# Design review: a minibinder against chemotaxis protein CheW

The target was CheW from Planctomycetaceae, and the sequence used may represent a single domain of it. CheW proteins couple bacterial chemoreceptors to the kinase CheA.

Target sequence: MDDPQSTHQNKNATGDPLPVRQYVSFRVAGQLFGIPVESVQEVLNPQQISRTPKSRSEISGLLNLRGQIVTAVDLRRRLGLAADPAVSPMNVVCRFDEESFSFLVDEVGDVIDLPASSLEPVPGTVDTLWKSLSRGIYQLDHELFLVLDLDAVMSFENEYRKSA

Starting minibinder, 83 residues: MSEIERKIRRLRELEREMARLDEVEDNDALERVIDEYFRVYDELKALLRAQGVSDEEIRRRGGVGRVQAKIYLQEARERRARQ

Here is the predicted structure of the unmutated complex.
Amino acid sequence: MDDPQSTHQNKNATGDPLPVRQYVSFRVAGQLFGIPVESVQEVLNPQQISRTPKSRSEISGLLNLRGQIVTAVDLRRRLGLAADPAVSPMNVVCRFDEESFSFLVDEVGDVIDLPASSLEPVPGTVDTLWKSLSRGIYQLDHELFLVLDLDAVMSFENEYRKSA
Amino acid sequence: MSEIERKIRRLRELEREMARLDEVEDNDALERVIDEYFRVYDELKALLRAQGVSDEEIRRRGGVGRVQAKIYLQEARERRARQ
């Protein structure tokens, strides 16, 4: 049961609460993406990554976070984008299925508060792969903000079957 | 040591303290340290702006600590809500 004072402060015309969602934002190849803050364990400056032999191309290797082994996922490759060897990627460490993994991104942005009611379906003009990896979009002043679907991003098995 | 260098050193100390307090789940102390982190960050930002440093460069000098503090704050709020 919600705190009554909180409920009174953020209501629509019918008295229902106006939910706000918080996202950790980041960029890959200039495109702004976000992940719900609840799914993010921490953000990190560039880390040393130990390559794994014969791993999928989307897997850059492993990180050691204070004794925890964390899989590093190359978001550029997952999104079908060209590598940029001049980038020292930063890390958005997320929780998934009781494990942690790190999305390698070009730049960590900020925590953005957005109304849940403003989340829109991904438009049909967006690339089919990106649409399949996104939960929805927000239209910001001068750019789109794509909300990633962590389940879809981590479902390499489905992507493998499509390409076979 | 310059005033800017002292504030950067202070931010790094506060980042370490936030990580420790989050790990032991001391929500009250964590929130107090996060409040001080943002106060020091705003002071550093004002000093750098007065020297003509761009907002983009100010964000780079601050590192990921500002975002990490917001993540810790959300986690503390969630822990409190589950009580």

The site lay mostly on the target's strands, where nonpolar Val24, Val43, Leu44, Val108 and Val111 sat among polar Gln22 and acidic Glu42, Glu107 and Asp110. A target helix contributed Val37 and Glu38, and loops supplied Asn45 and Arg66. The starting binder, which served as the first working design, met this surface with its fourth helix. Every structure and effect on binding described here was computationally predicted, and none was measured.

## 1. Gln68→Phe + Lys70→Val

With Gln68→Phe + Lys70→Val, the modelled interface deteriorated sharply, and the pair was discarded. On the binder's fourth helix, Gln68 had rested against target Glu42 and hydrogen-bonded to the Val43 backbone, while Lys70 had formed a salt bridge with target Asp110 and touched Val111. Neither nonpolar replacement could supply those polar bonds, a plausible cause, but the variant had no reliable placement to inspect.

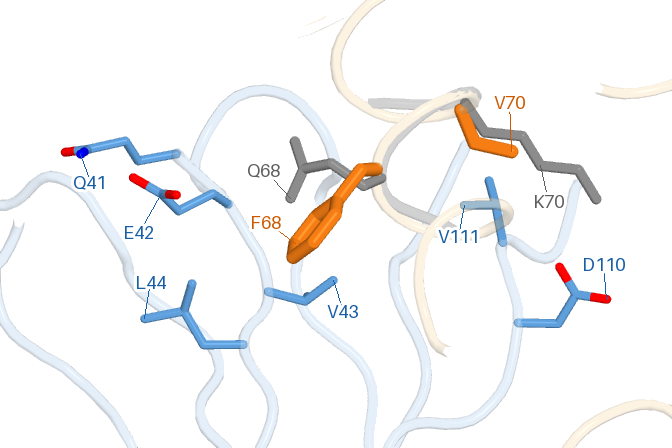
Gln68→Phe + Lys70→Val laid onto the earlier pose near target Glu42, Val43, Asp110 and Val111, with old side chains gray, new ones orange and target residues blue. These views use one predicted model apiece and draw its polar contacts as dashes; some don't hold up in repeat predictions, and the text doesn't count them.

## 2. Val64→Pro + Arg66→Phe

Val64→Pro + Arg66→Phe caused a large deterioration of the modelled interface and was not kept. Binder Val64 had nestled against target Val43, Leu44 and Asn45, and binder Arg66 had paired with target Asp110. The variant could not be positioned with confidence. Proline may have disturbed the start of the fourth helix, and phenylalanine removed a positive charge, but their effects were not separated.

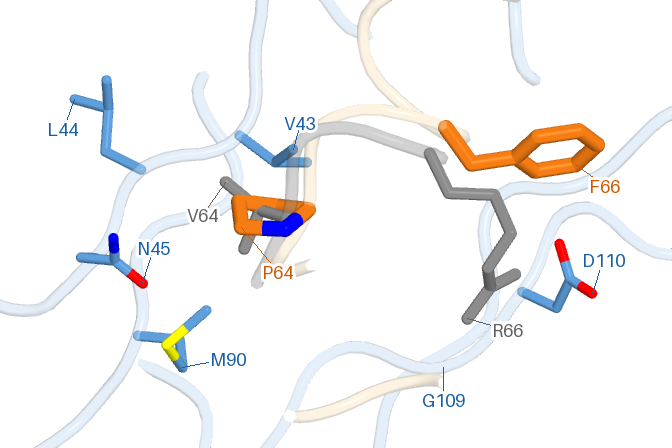
Val64→Pro + Arg66→Phe beside target Val43, Leu44, Asn45 and Asp110.

## 3. Gln68→His + Glu78→Lys

The modelled interface deteriorated severely under Gln68→His + Glu78→Lys, so the starting design stayed. Binder Glu78, late in the fourth helix, had only grazed target Glu38, whereas Gln68 had bonded to the target backbone. Histidine can form hydrogen bonds, but its ring may not reproduce glutamine's reach and geometry. No dependable complex emerged, and neither mutation could be blamed alone.

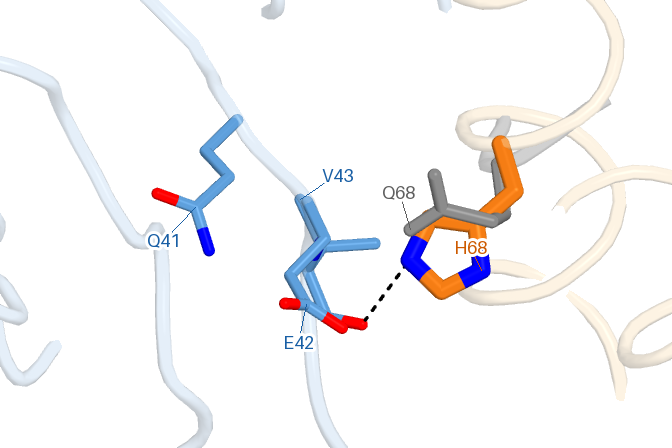
Gln68→His with target Gln41, Glu42 and Val43.

## 4. Gln74→His

Gln74→His improved the modelled interface greatly, and this variant became the working design. Glutamine at this fourth-helix position had simply leaned on target Val37. Histidine preserved that contact and added a hydrogen bond to target Gln22. Its ring probably suited the spot by offering a flat face to the valine and a polar nitrogen to the neighboring amide.

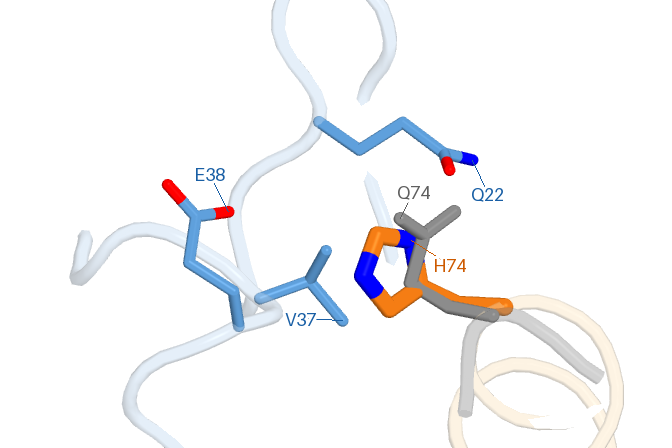
Gln74→His near target Gln22, Val37 and Glu38.

## 5. Arg60→Lys

Arg60→Lys left the modelled interface essentially unchanged and was not adopted. Neither side chain made lasting contact with the target from this position in the binder's third helix. Exchanging one positive residue for another away from the site would be expected to matter little.

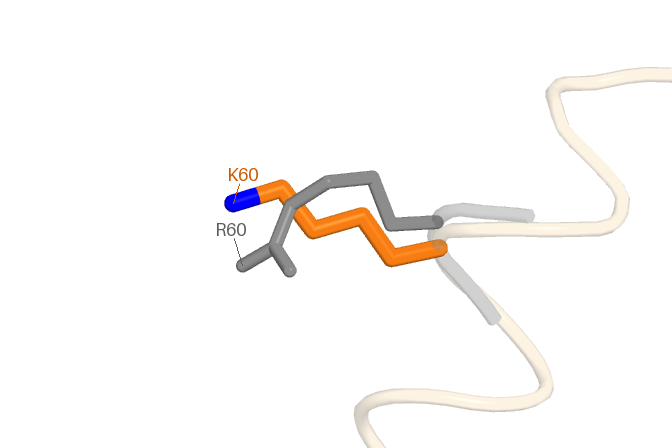
Arg60→Lys, with no target residue near enough to be drawn.

## 6. Lys70→Glu

After Lys70→Glu, the modelled interface deteriorated, and lysine was retained. Glutamate still touched target Val111, but the salt bridge to Asp110 disappeared. Binder Val67 also lost contact with Asp110, and His74 gave up its hydrogen bond to target Gln22 while gaining contact with Glu38. Losing the charge pair probably mattered both directly and through these shifts along the helix.

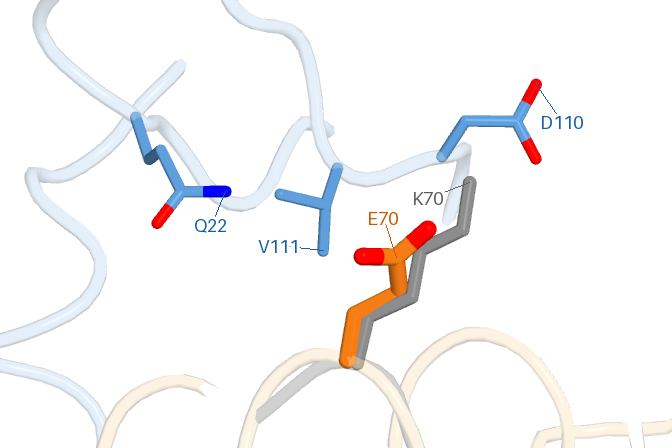
Lys70→Glu alongside target Gln22, Asp110 and Val111.

## 7. Gln68→Phe + His74→Met

A steep deterioration of the modelled interface followed Gln68→Phe + His74→Met, and both were dropped. The original side chains had hydrogen-bonded to the target's Val43 backbone and to Gln22, respectively. Their hydrophobic replacements were poorly equipped for either role, which may explain why no trustworthy binding arrangement appeared. Each mutation's share remained unknown.

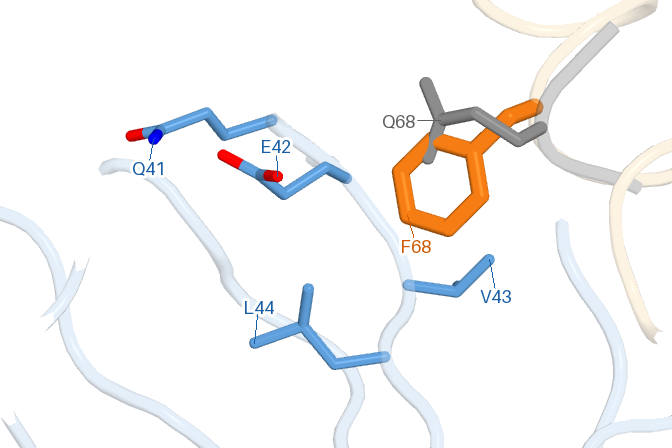
Gln68→Phe laid onto the earlier pose, with target Gln41, Glu42, Val43 and Leu44.

## 8. Glu56→Lys + Val67→Ile

Glu56→Lys + Val67→Ile made the modelled interface deteriorate, leaving the working design in place. Binder Glu56, in the third helix, had sat near the similarly charged target Glu107, and lysine there found no stable partner. Ile67 kept valine's contacts with target Val43, Val108 and Asp110 and also reached Gly109, but binder Ile71 came away from Val43. The extra bulk may have displaced neighboring packing, although Val67→Ile was never tested alone.

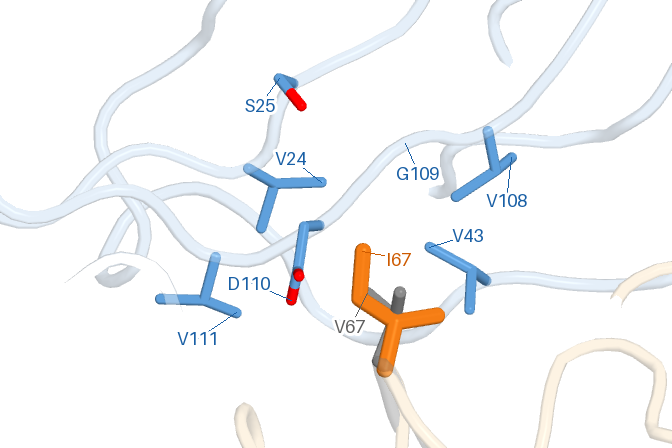
Val67→Ile among target Val43, Val108, Gly109 and Asp110.

## 9. Gln68→Trp

The modelled interface deteriorated with Gln68→Trp, which was set aside. Tryptophan still lay against target Glu42 but made no hydrogen bond to the Val43 backbone, and binder Val64 lost its hold on target Leu44 and Asn45. This single mutation suggested that glutamine's bond helped seat the helix along the strand, a role that a larger aromatic surface did not fill.

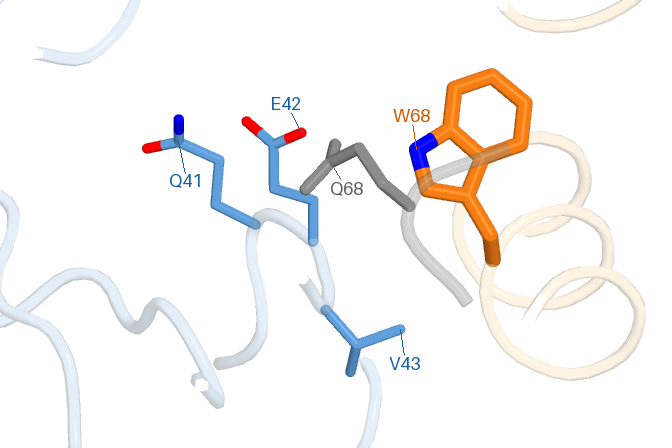
Gln68→Trp next to target Gln41, Glu42 and Val43.

## 10. Gly63→Tyr

Gly63→Tyr led to a deterioration in the modelled interface, so glycine remained. From the loop preceding the binder's fourth helix, glycine had only brushed target Asn45. Tyrosine settled against target Gly109, and binder His74 gained contact with Glu38. These added contacts did not explain the result, though the loop may have depended on glycine's backbone freedom.

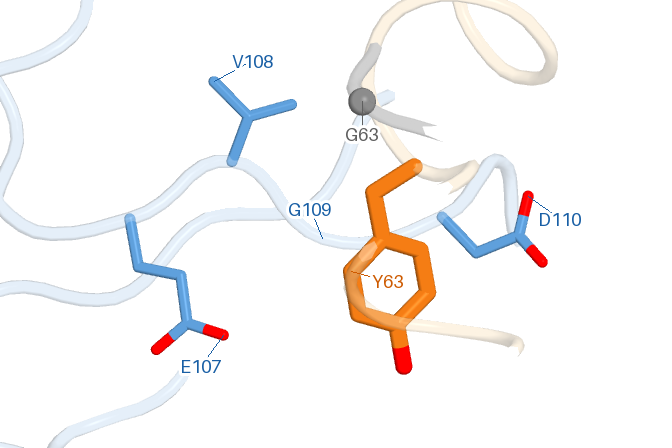
Gly63→Tyr, with the old binder laid onto the new pose, near target Glu107, Val108, Gly109 and Asp110.

## 11. Glu56→Lys + Lys70→Glu

Under Glu56→Lys + Lys70→Glu, the modelled interface deteriorated heavily, and the variant was rejected. Binder Lys56 scarcely reached target Glu107. Glu70 touched target Val111 and hydrogen-bonded to its backbone, but placed a negative charge beside Asp110 where the salt bridge had been. Binder Val67 again lost contact with Asp110. The decline exceeded that of Lys70→Glu alone, suggesting an added cost from Lys56 that its own contacts did not reveal.

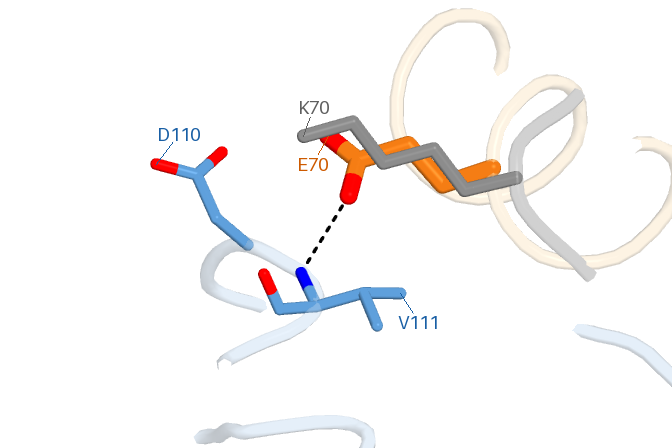
Lys70→Glu with target Asp110 and Val111.

## 12. Gln68→Ile + Lys70→Leu

Gln68→Ile + Lys70→Leu produced a major deterioration of the modelled interface and went no further. The binder's bonds to the target's Val43 backbone and Asp110 had relied on polar groups that both replacements lacked, and no convincing complex was predicted. As in the first variant, hydrophobic side chains at this pair of positions seemed a poor match despite the nearby target valines.

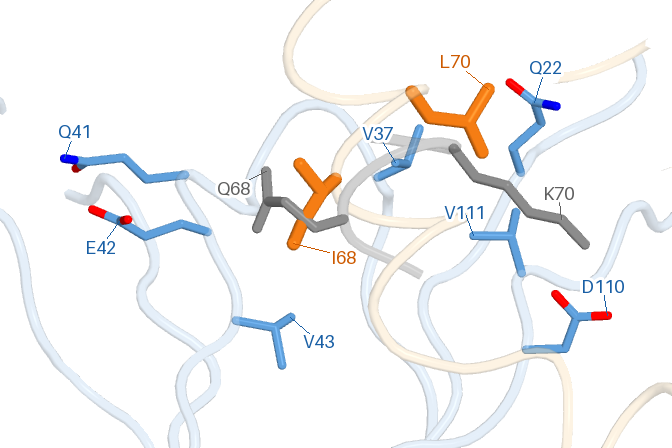
Gln68→Ile + Lys70→Leu near target Glu42, Val43, Asp110 and Val111.

## 13. Val64→Thr

The modelled interface held roughly steady with Val64→Thr, and the working design kept valine. Threonine maintained contact with target Val43 and Leu44 but not Asn45. Elsewhere, binder His74 picked up target Glu38 while Ile71 lost Val43. Threonine's similar size and branched shape probably made it tolerable, with no evident benefit from its hydroxyl.

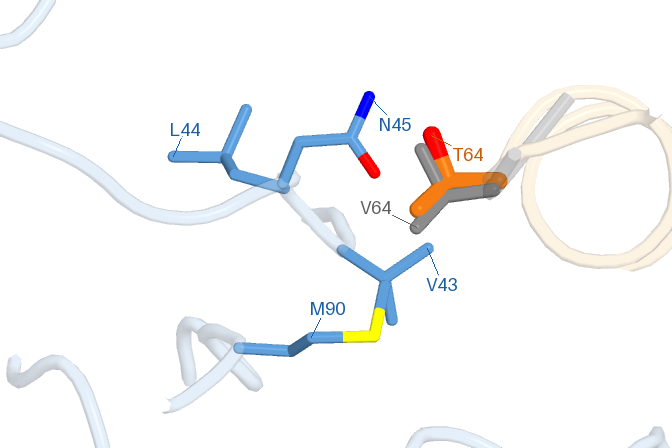
Val64→Thr beside target Val43, Leu44, Asn45 and Met90.

## 14. Lys70→Asn

With Lys70→Asn, the modelled interface deteriorated drastically, and lysine again stayed. Asparagine preserved the contact with target Val111 but could not form the salt bridge to Asp110. Because even a neutral replacement was costly, the missing positive charge seemed the common problem at this position. The contacts did not show why asparagine fared worse than glutamate alone.

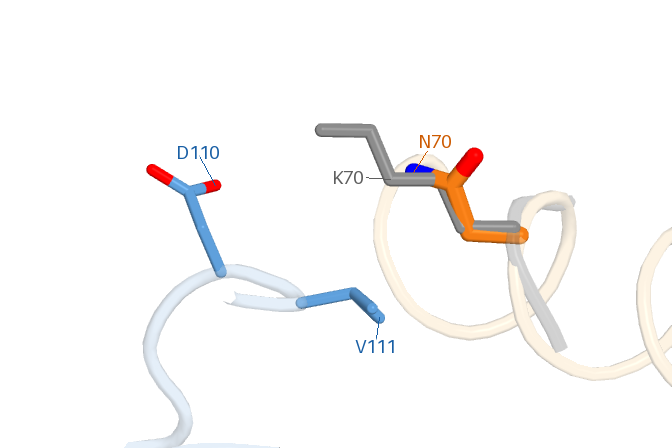
Lys70→Asn next to target Asp110 and Val111.

## 15. Arg9→Ala + Glu56→Ala

Arg9→Ala + Glu56→Ala made no appreciable difference to the modelled interface and was not carried forward. Position 9, in the binder's first helix, had no persistent target contact before or after. Ala56 removed the negative charge near target Glu107 without forming a new interaction, suggesting that any repulsion there had been minor.

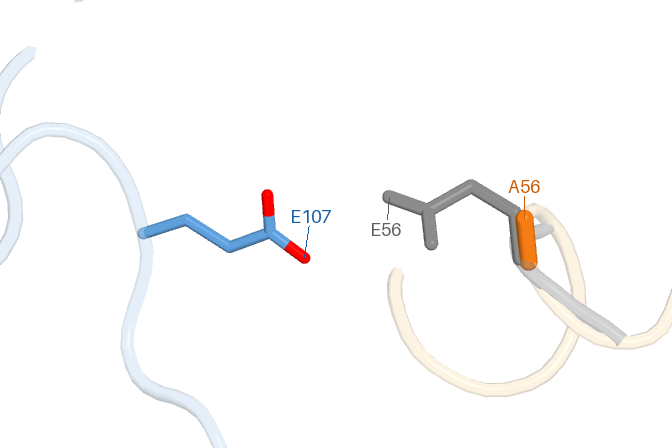
Glu56→Ala near target Glu107.

## 16. Ala19→Gln + Glu75→Asn

Ala19→Gln + Glu75→Asn improved the modelled interface, and both mutations entered the working design. In the binder's first helix, Ala19 had made no regular contact, whereas the longer glutamine reached Arg66 on a target loop. In the fourth helix, Asn75 gave up glutamate's salt bridge to target Arg95 and found no steady replacement. The new contact may have outweighed that loss, but neither mutation was isolated.

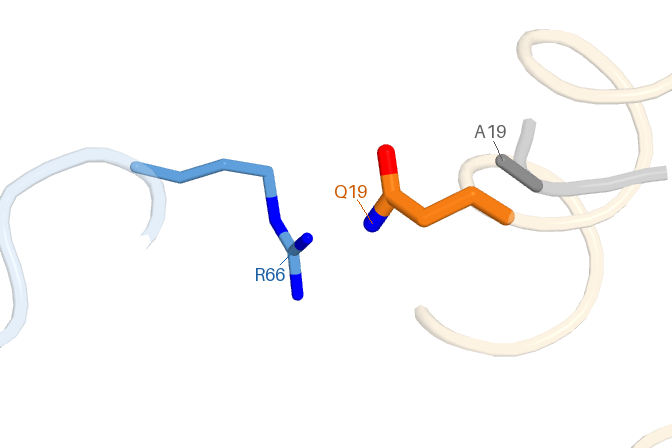
Ala19→Gln with the target's Arg66.

## The final design and what the target favors

The best design was variant 16, carrying Ala19→Gln + Gln74→His + Glu75→Asn. Its modelled interface was greatly improved over the start and was predicted with confidence.

Final sequence: MSEIERKIRRLRELEREMQRLDEVEDNDALERVIDEYFRVYDELKALLRAQGVSDEEIRRRGGVGRVQAKIYLHNARERRARQ

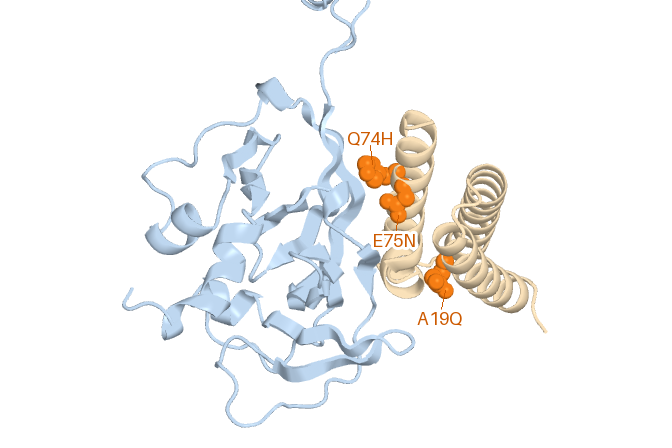
The whole final complex, with the target pale blue, the binder pale orange and side chains that differ from the start as orange spheres.

The predictions favored a helix that combined compact nonpolar packing with well-placed polar bonds. Binder Val64, Val67 and Ile71 covered the patch around target Val43, extending to Val24, Leu44 and Val108, and the Val64 backbone hydrogen-bonded to target Asn45. Position 64 tolerated threonine, while the variant that enlarged position 67 lost ground.

Around that patch, the preferred binder residues were glutamine at 68 for the target's Val43 backbone, lysine at 70 alongside arginine at 66 for target Asp110, and histidine at 74 for target Gln22 and Val37. His74 was the only gain traced to a single mutation. Gln19 and Asn75 were favored as a pair, and in that setting the salt bridge to target Arg95 was dispensable.

The predictions argued against removing the positive charge at binder position 70, replacing Gln68 with aromatic or aliphatic residues, or putting tyrosine at Gly63. Proline at 64 and phenylalanine at 66 were disfavored together, as were both variants containing Lys56. Added bulk generally did less for predicted binding than preserving the hydrogen bonds and charge pairs beside the target's valines.